# Engineering a nanobody against the HPr-like protein Crh

Target, the HPr-like protein Crh: MIRVKITDRNGLHARPAGLVTSIAQAYPGEVFLEKGHERCNAKNIFAVMALEAEYGDFVNVIACGKNSEKIEKEIEKAIQGFDEASSGERSF

Starting nanobody, numbered sequentially along the chain: QVQLVESGGGLVQPRGSLRLSCAASGFTFSDAVMSWYRQAPGKEREMVSTILPLDDDTNYSDSVKGRFTISRDNAKNTVYLHMNSLKPEDTAVYYCNAYVGLLNPWGQGTQVTVSS

Backbone model:
């Protein structure tokens, strides 16, 4: 189990929710997301979005089985989804 | 339309090598979990290898670990399976598979035959 802070300013919206679900569905074991007292099956994108996790919230990622820590870490990356779409050099 | 098309199968001698390709279309490839499966005659379909999105982390079945390498090229929407040190036991139809959002497409398969 790992505890993940939502750092995406749009929260756990459709794209990161889709990434979480895709990773969870490919994993043979169970995967859950938990926010406060609410737990959902991470293999269901609608259940993931129904958590309504927002910027600054904490979500627990729980994978059960072989390589669970590896999958939990990959799901953390999906939740924190940083899109660096900018091109060119930033000024100081 | 969602499509996965495998290629690169064929007849090869033991200890030989092959590279399989799977060209994907109709979905956001870089967000997909891509996998190779295989099915030998009289056996159930089994997972061979999986590559995760974002950091391209990989997983292999014990039977192929150290001999096969999965990789992906997001610019070409293509996943590869490099197969080395091939054995007769690797003879199977190899299938490409994806998980991407609500989608779980399969390819039609490509035959790999390893014989002396």
């Amino acid at each position: 189990m790992i505890r993940v802070k939502i750092t995406d300013r749009n929260g756990l919206h459709a794209r990161p929710a889709g990434l979480v679900t895709s990773i969870a569905q490919a994993y043979p074991g169970e995967v859950f997301l938990e926010k406060g007292h609410e737990r959902c099956n991470a293999k269901n994108i609608f259940a993931v979005m129904a958590l309504e996790a927002e910027y600054g919230d904490f979500v627990n990622v729980i994978a059960c089985g072989k390589n669970s820590e590896k999958i939990e870490k990959e799901i953390e990356k999906a939740i924190q989804g940083f899109d660096e779409a900018s091109s060119g050099e930033r000024s100081f | 339309q969602v499509q996965l098309v495998e290629s690169g199968g064929g007849l090869v001698q033991p200890r030989g090598s092959l590279r399989l390709s799977c060209a994907a279309s109709g979905f956001t490839f870089s967000d997909a979990v891509m996998s190779w499966y295989r099915q030998a005659p009289g056996k159930e379909r089994e997972m061979v290898s999986t590559i995760l999105p974002l950091d391209d982390d990989t997983n292999y079945s014990d039977s192929v670990k150290g001999r096969f390498t999965i990789s992906r090229d997001n610019a070409k929407n293509t996943v590869y399976l490099h197969m080395n040190s091939l054995k007769p036991e690797d003879t199977a139809v190899y299938y490409c598979n994806a998980y991407v959002g609500l989608l779980n497409p399969w390819g039609q398969g490509t035959q790999v035959t390893v014989s002396s």

All structures, and the binding outcomes drawn from them, were computed rather than measured.

## Contacts from the three binding loops

With the starting nanobody as the template, the first variant carried valine in place of Asp31. This CDR1 aspartate formed a salt bridge with target Arg15 and rested against target Leu19. The complex was predicted to hold together far less tightly than the template's. No reliable binding pose emerged, so new contacts could not be assigned. Valine cannot pair with arginine, and its branching close to the backbone may have added a steric cost.

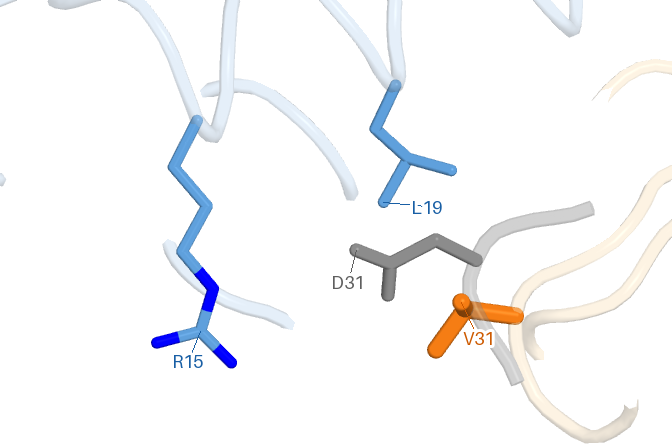
Valine in place of binder Asp31 near target Arg15 and Leu19, with the old side chain in gray, the new one in orange and target residues in blue. The close-ups each come from a single predicted structure, whose polar contacts are dashed; only those that persist from model to model count as bonds in the text.

The next variant had glutamine in place of Pro53, a CDR2 residue that lay against target Leu19. Modelled with the target, it showed a large loss in predicted affinity and could not be placed with confidence. Proline restricts the backbone, so a flexible, polar replacement may have disturbed the shape of the loop.

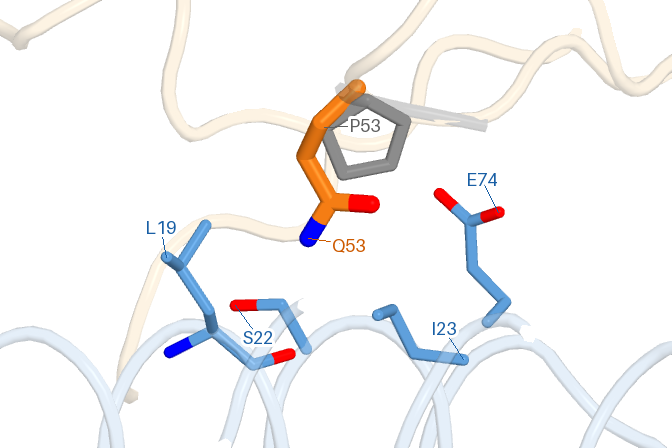
Glutamine in place of binder Pro53, laid onto the template's pose, with target Leu19, Ser22, Ile23 and Glu74.

In CDR3, lysine was introduced in place of Tyr99, which covered target Ser22, Gln25 and Ala26. Relative to the template, the mutation made the nanobody a poorer predicted binder. Lysine reached the same three residues and added a backbone hydrogen bond with Ser22, but binder Val33 lost contact with target Ala26. A narrow, charged chain probably suited this uncharged patch less well than a broad ring.

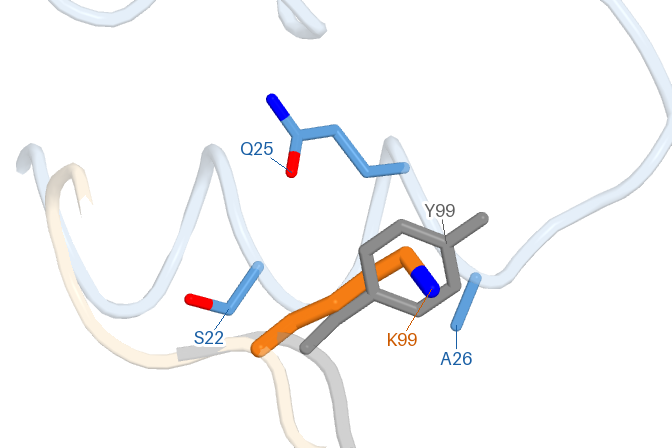
Lysine in place of binder Tyr99, with target Ser22, Gln25 and Ala26.

## CDR2 and the target's charged helix

Histidine was then tried in place of Thr58, which made a backbone hydrogen bond with target Lys70. Predicted binding deteriorated compared with the template. The hydrogen bond survived, but neighbouring binder Asp57 lost its salt bridge to the same lysine. The larger side chain may have acted indirectly, by repositioning this stretch of CDR2.

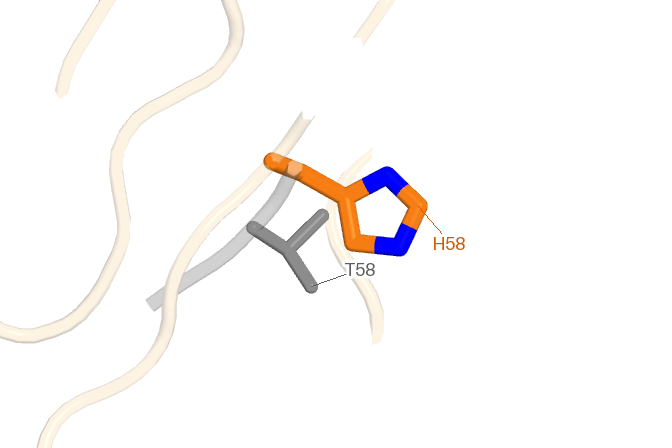
Histidine in place of binder Thr58, with no target residue close enough to be drawn.

One position along, a variant carried histidine in place of Asn59, which only grazed target Asn67. Versus the template, it was predicted to be about an equally good binder. The histidine leaned against target Lys70, apparently exchanging one peripheral contact for another of similar value. The template was kept.

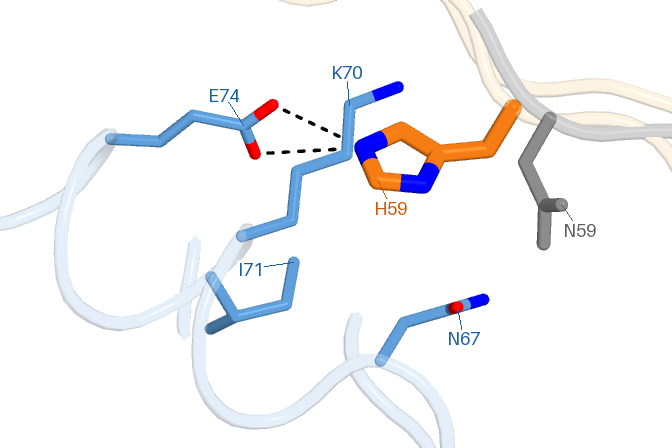
Histidine in place of binder Asn59, with target Asn67, Lys70, Ile71 and Glu74.

Another variant had histidine in place of Asp55. This aspartate had mixed surroundings, forming a salt bridge with target Lys77 while sitting near the like charge of target Glu74. In short, the prediction was worse binding. Histidine made only marginal contact with Lys77, and binder Leu54 came away from target Lys77 and Ala78. Binder Asp57 switched its salt bridge from Lys70 to Lys77, while binder Leu52 gained contact with target Ile23. Any relief of charge repulsion was probably outweighed by the disturbed packing.

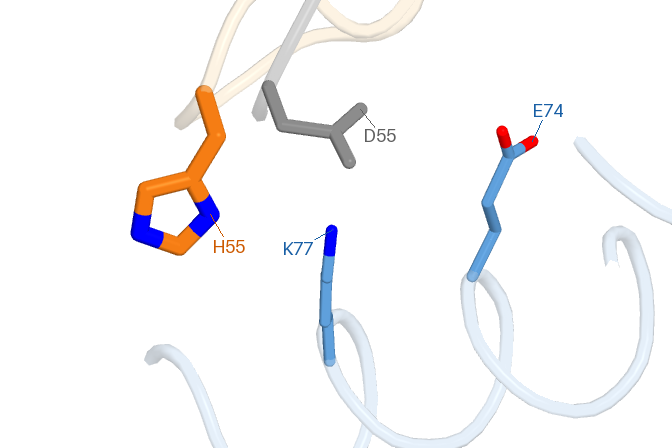
Histidine in place of binder Asp55, with target Glu74 and Lys77.

## The target surface from Arg15 to Ala26

Back in CDR3, threonine was put in place of Tyr99, the residue spanning target Ser22, Gln25 and Ala26. The resulting complex was predicted to be much less tightly bound than the template's. Of the three contacts, threonine retained only Ser22, and binder Leu102 also lost its hold on target Ile45. Since the longer lysine had kept all three and cost less, reach across this patch appeared to matter.

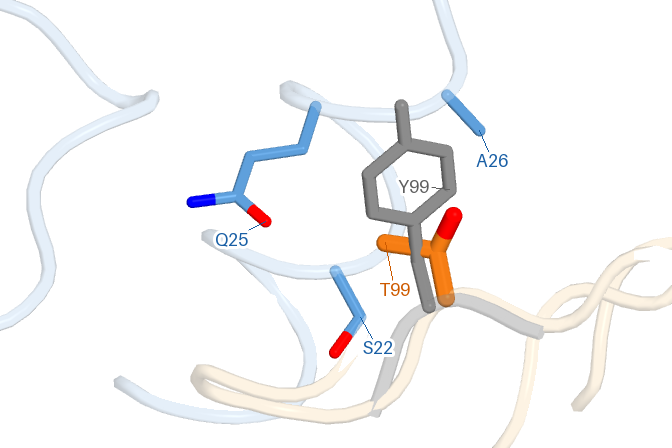
Threonine in place of binder Tyr99, with target Ser22, Gln25 and Ala26.

Tyrosine in place of Asp31 put an aromatic ring where the aspartate had paired with target Arg15 and touched target Leu19. Assessed against the target, this variant showed a loss in computed affinity. The tyrosine lay against both residues, and binder Leu54 gained contact with Leu19, but the salt bridge was gone. Packing may have partly compensated for the missing charge pair, which would explain why tyrosine cost less than valine.

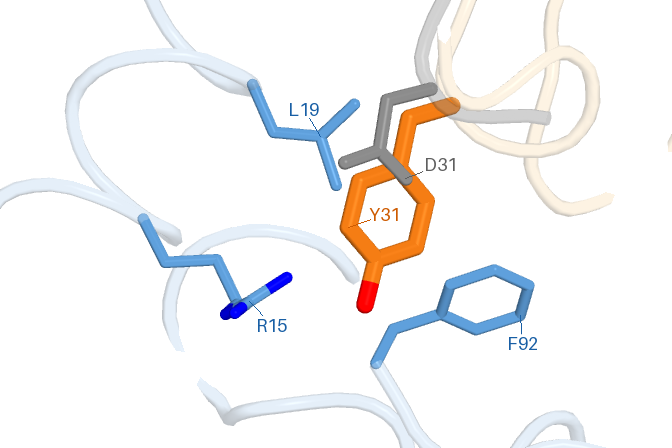
Tyrosine in place of binder Asp31, with target Arg15, Leu19 and Phe92.

Glutamate in place of Asp31 lengthened the side chain that met target Arg15 and Leu19 by one methylene group. Relative to the template, this made the nanobody a poorer binder in the prediction. Glutamate preserved the salt bridge but no longer rested on Leu19. Together, the three mutations suggested that the position needed both a negative charge and the compact shape of aspartate.

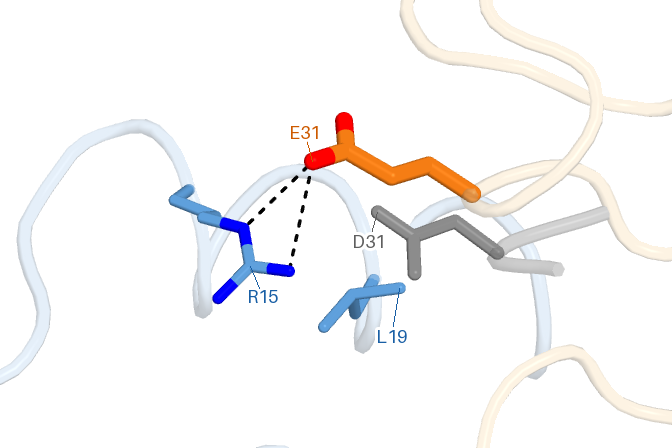
Glutamate in place of binder Asp31, with target Arg15 and Leu19.

## CDR2 and CDR1 across the two helices

The next variant carried tyrosine in place of Leu54, a CDR2 residue nestled against target Lys77 and Ala78. Modelled binding declined from that of the template. The nanobody shifted its pose, and the tyrosine met target Phe82 instead. Binder Leu52 gained contact with target Ile23, and binder Tyr99 formed a hydrogen bond with target Gln25. In CDR1, however, Asp31 parted from target Leu19, and Val33 from target Ile23 and Ala26. Accommodating the larger ring probably came at the expense of CDR1 packing.

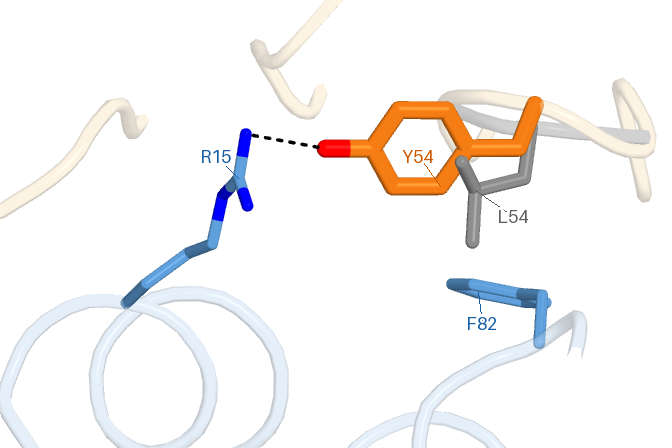
Tyrosine in place of binder Leu54, with the template laid onto the new pose and target Arg15 and Phe82 drawn.

Isoleucine was then introduced in place of Asp57, the salt-bridge partner of target Lys70. Versus the template, this variant was expected to be much the weaker binder. Its pose was too uncertain for contacts to explain the result. The missing charge may have contributed, but a bulky, β-branched residue could also have distorted the loop.

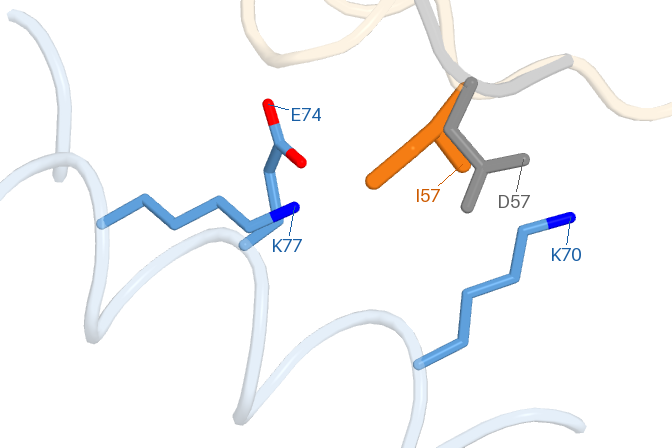
Isoleucine in place of binder Asp57, laid onto the template's pose, with target Lys70, Glu74 and Lys77.

Glycine in place of Pro53 revisited the CDR2 residue that touched target Leu19. The prediction, in brief, was far worse binding, again without a dependable pose. Because both a longer and a smaller residue had fared badly, the likeliest common cause was the loss of proline's constraint on the backbone.

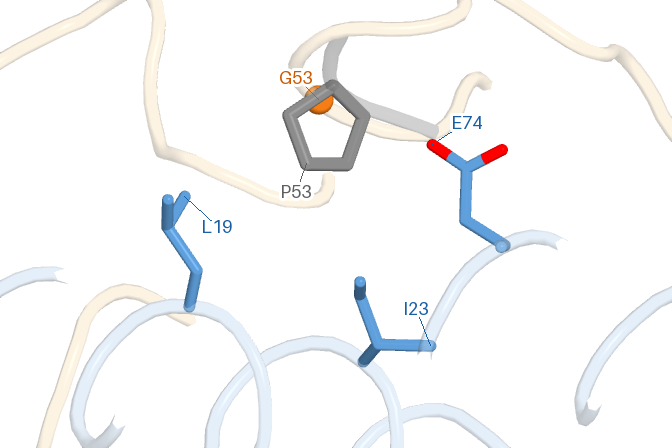
Glycine in place of binder Pro53, laid onto the template's pose, with target Leu19, Ile23 and Glu74.

In CDR1, isoleucine was tried in place of Val33, which fitted against target Ser22, Ile23 and Ala26. This variant and the target were predicted to associate far less tightly than the template complex, and no trustworthy arrangement of the two was found. Isoleucine adds just one carbon to valine, so the result suggested a close fit with little spare room.

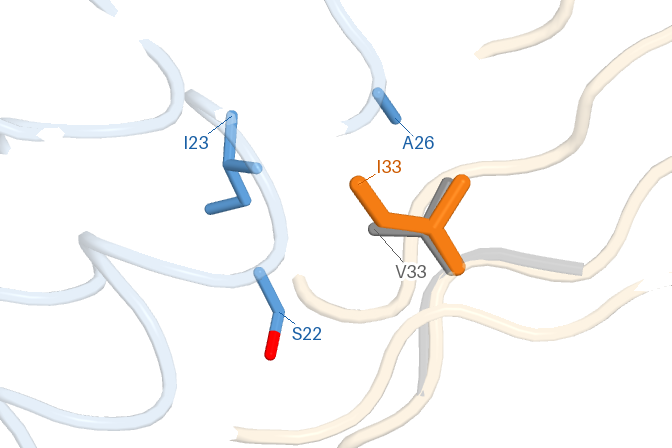
Isoleucine in place of binder Val33, laid onto the template's pose, with target Ser22, Ile23 and Ala26.

## CDR2 around target Glu74

Leucine was next put in place of Asp55, the residue paired with target Lys77 and close to target Glu74. Modelled against the target, the variant showed a gain in predicted affinity and became the new template. Leucine settled against target Lys73 and Glu74, and both it and binder Leu54 made backbone hydrogen bonds with Glu74. Binder Leu52 reached target Ile71, and binder Asn59 formed a hydrogen bond with target Asn67. Binder Pro53 lost contact with target Leu19, and the salt bridges from binder positions 55 and 57 both disappeared.

Histidine had also removed the negative charge, so relief of repulsion alone was an unlikely explanation. Lysine and glutamate carry their charges on hydrocarbon stems, and leucine probably packed against these while letting Glu74 approach the loop's backbone.

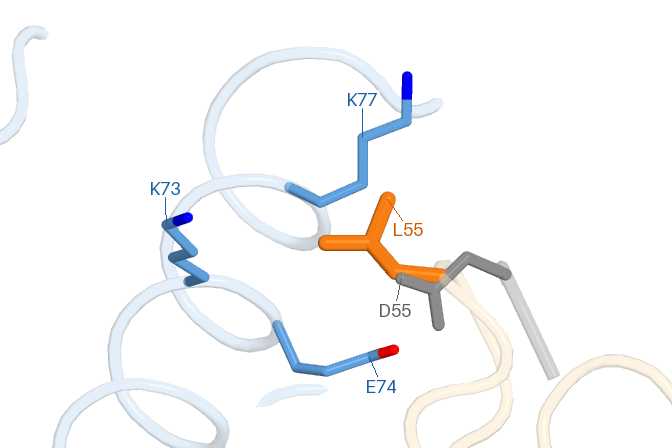
Leucine in place of binder Asp55, with target Lys73, Glu74 and Lys77.

On the Leu55 template, glycine was introduced in place of Asp56, which made a backbone hydrogen bond with target Glu74. Relative to that template, the mutation made the nanobody a far better predicted binder, and it too was carried forward. Glycine itself only brushed Glu74, while binder Leu54 gained packing against that residue. Binder Pro53 lost a contact with target Ile23, and binder Asp62 lost a salt bridge with target Lys66. These contacts did not account for so large a gain. Removing another negative charge near Glu74 may have helped, as may glycine's ability to adopt turn conformations that strain other residues.

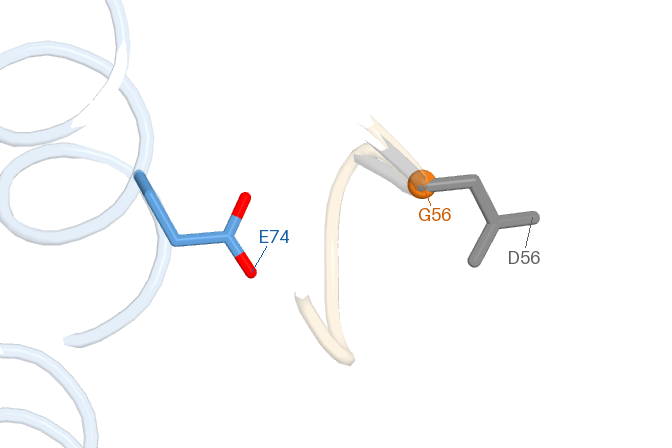
Glycine in place of binder Asp56, with target Glu74.

With Leu55 and Gly56 in the template, phenylalanine was tried in place of Leu54. That leucine now touched target Glu74, Lys77, Ala78 and Phe82 and made a backbone hydrogen bond with Glu74. Predicted binding weakened, and the mutation was not retained. Phenylalanine kept all those interactions and also reached target Leu19 and Ile23, so the contacts alone did not explain the loss. As with tyrosine, an aromatic ring may have been too bulky or rigid for the space between the helices.

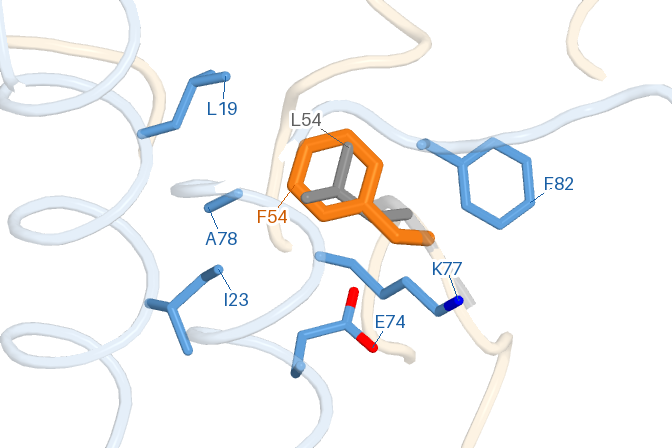
Phenylalanine in place of binder Leu54, with target Leu19, Ile23, Glu74, Lys77, Ala78 and Phe82.

## The interface as a whole

The best design carried leucine in place of Asp55 and glycine in place of Asp56. It was predicted to bind far better than the starting nanobody, and its interface was modelled with confidence.

Final nanobody: QVQLVESGGGLVQPRGSLRLSCAASGFTFSDAVMSWYRQAPGKEREMVSTILPLLGDTNYSDSVKGRFTISRDNAKNTVYLHMNSLKPEDTAVYYCNAYVGLLNPWGQGTQVTVSS

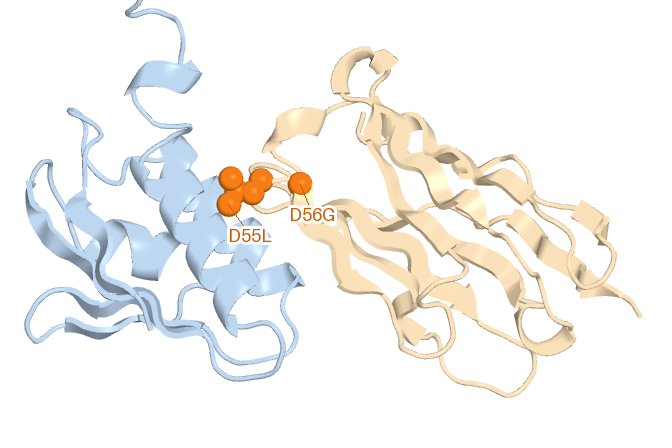
The final complex, with the target in pale blue, the binder in pale orange and the mutated binder positions, Leu55 and Gly56, as orange spheres.

Along the target surface from Arg15 to Ala26, the predictions favored closely fitted side chains. Binder position 31 was best served by a short acid that both paired with target Arg15 and touched Leu19. Position 33 suited a small hydrophobic valine against target Ser22, Ile23 and Ala26, and position 99 a broad tyrosine across target Ser22, Gln25 and Ala26. Binder Gly101 and Leu102 also contacted the target, at Ser22 and Ile45 respectively, but were never varied.

Against the charged helix around target Glu74, the predictions favored a CDR2 that offered aliphatic packing and backbone hydrogen bonds. That meant leucines at binder positions 54 and 55, flanked by Pro53 and Gly56, which probably shaped the loop. Asp57 and Thr58 were each preferred to the one alternative tried, while position 59 accepted either asparagine or histidine. The predictions argued against replacing Pro53, enlarging Val33, shrinking Tyr99, lengthening or neutralizing Asp31, placing an aromatic ring at position 54, or leaving aspartates at positions 55 and 56 beside the target's Glu74.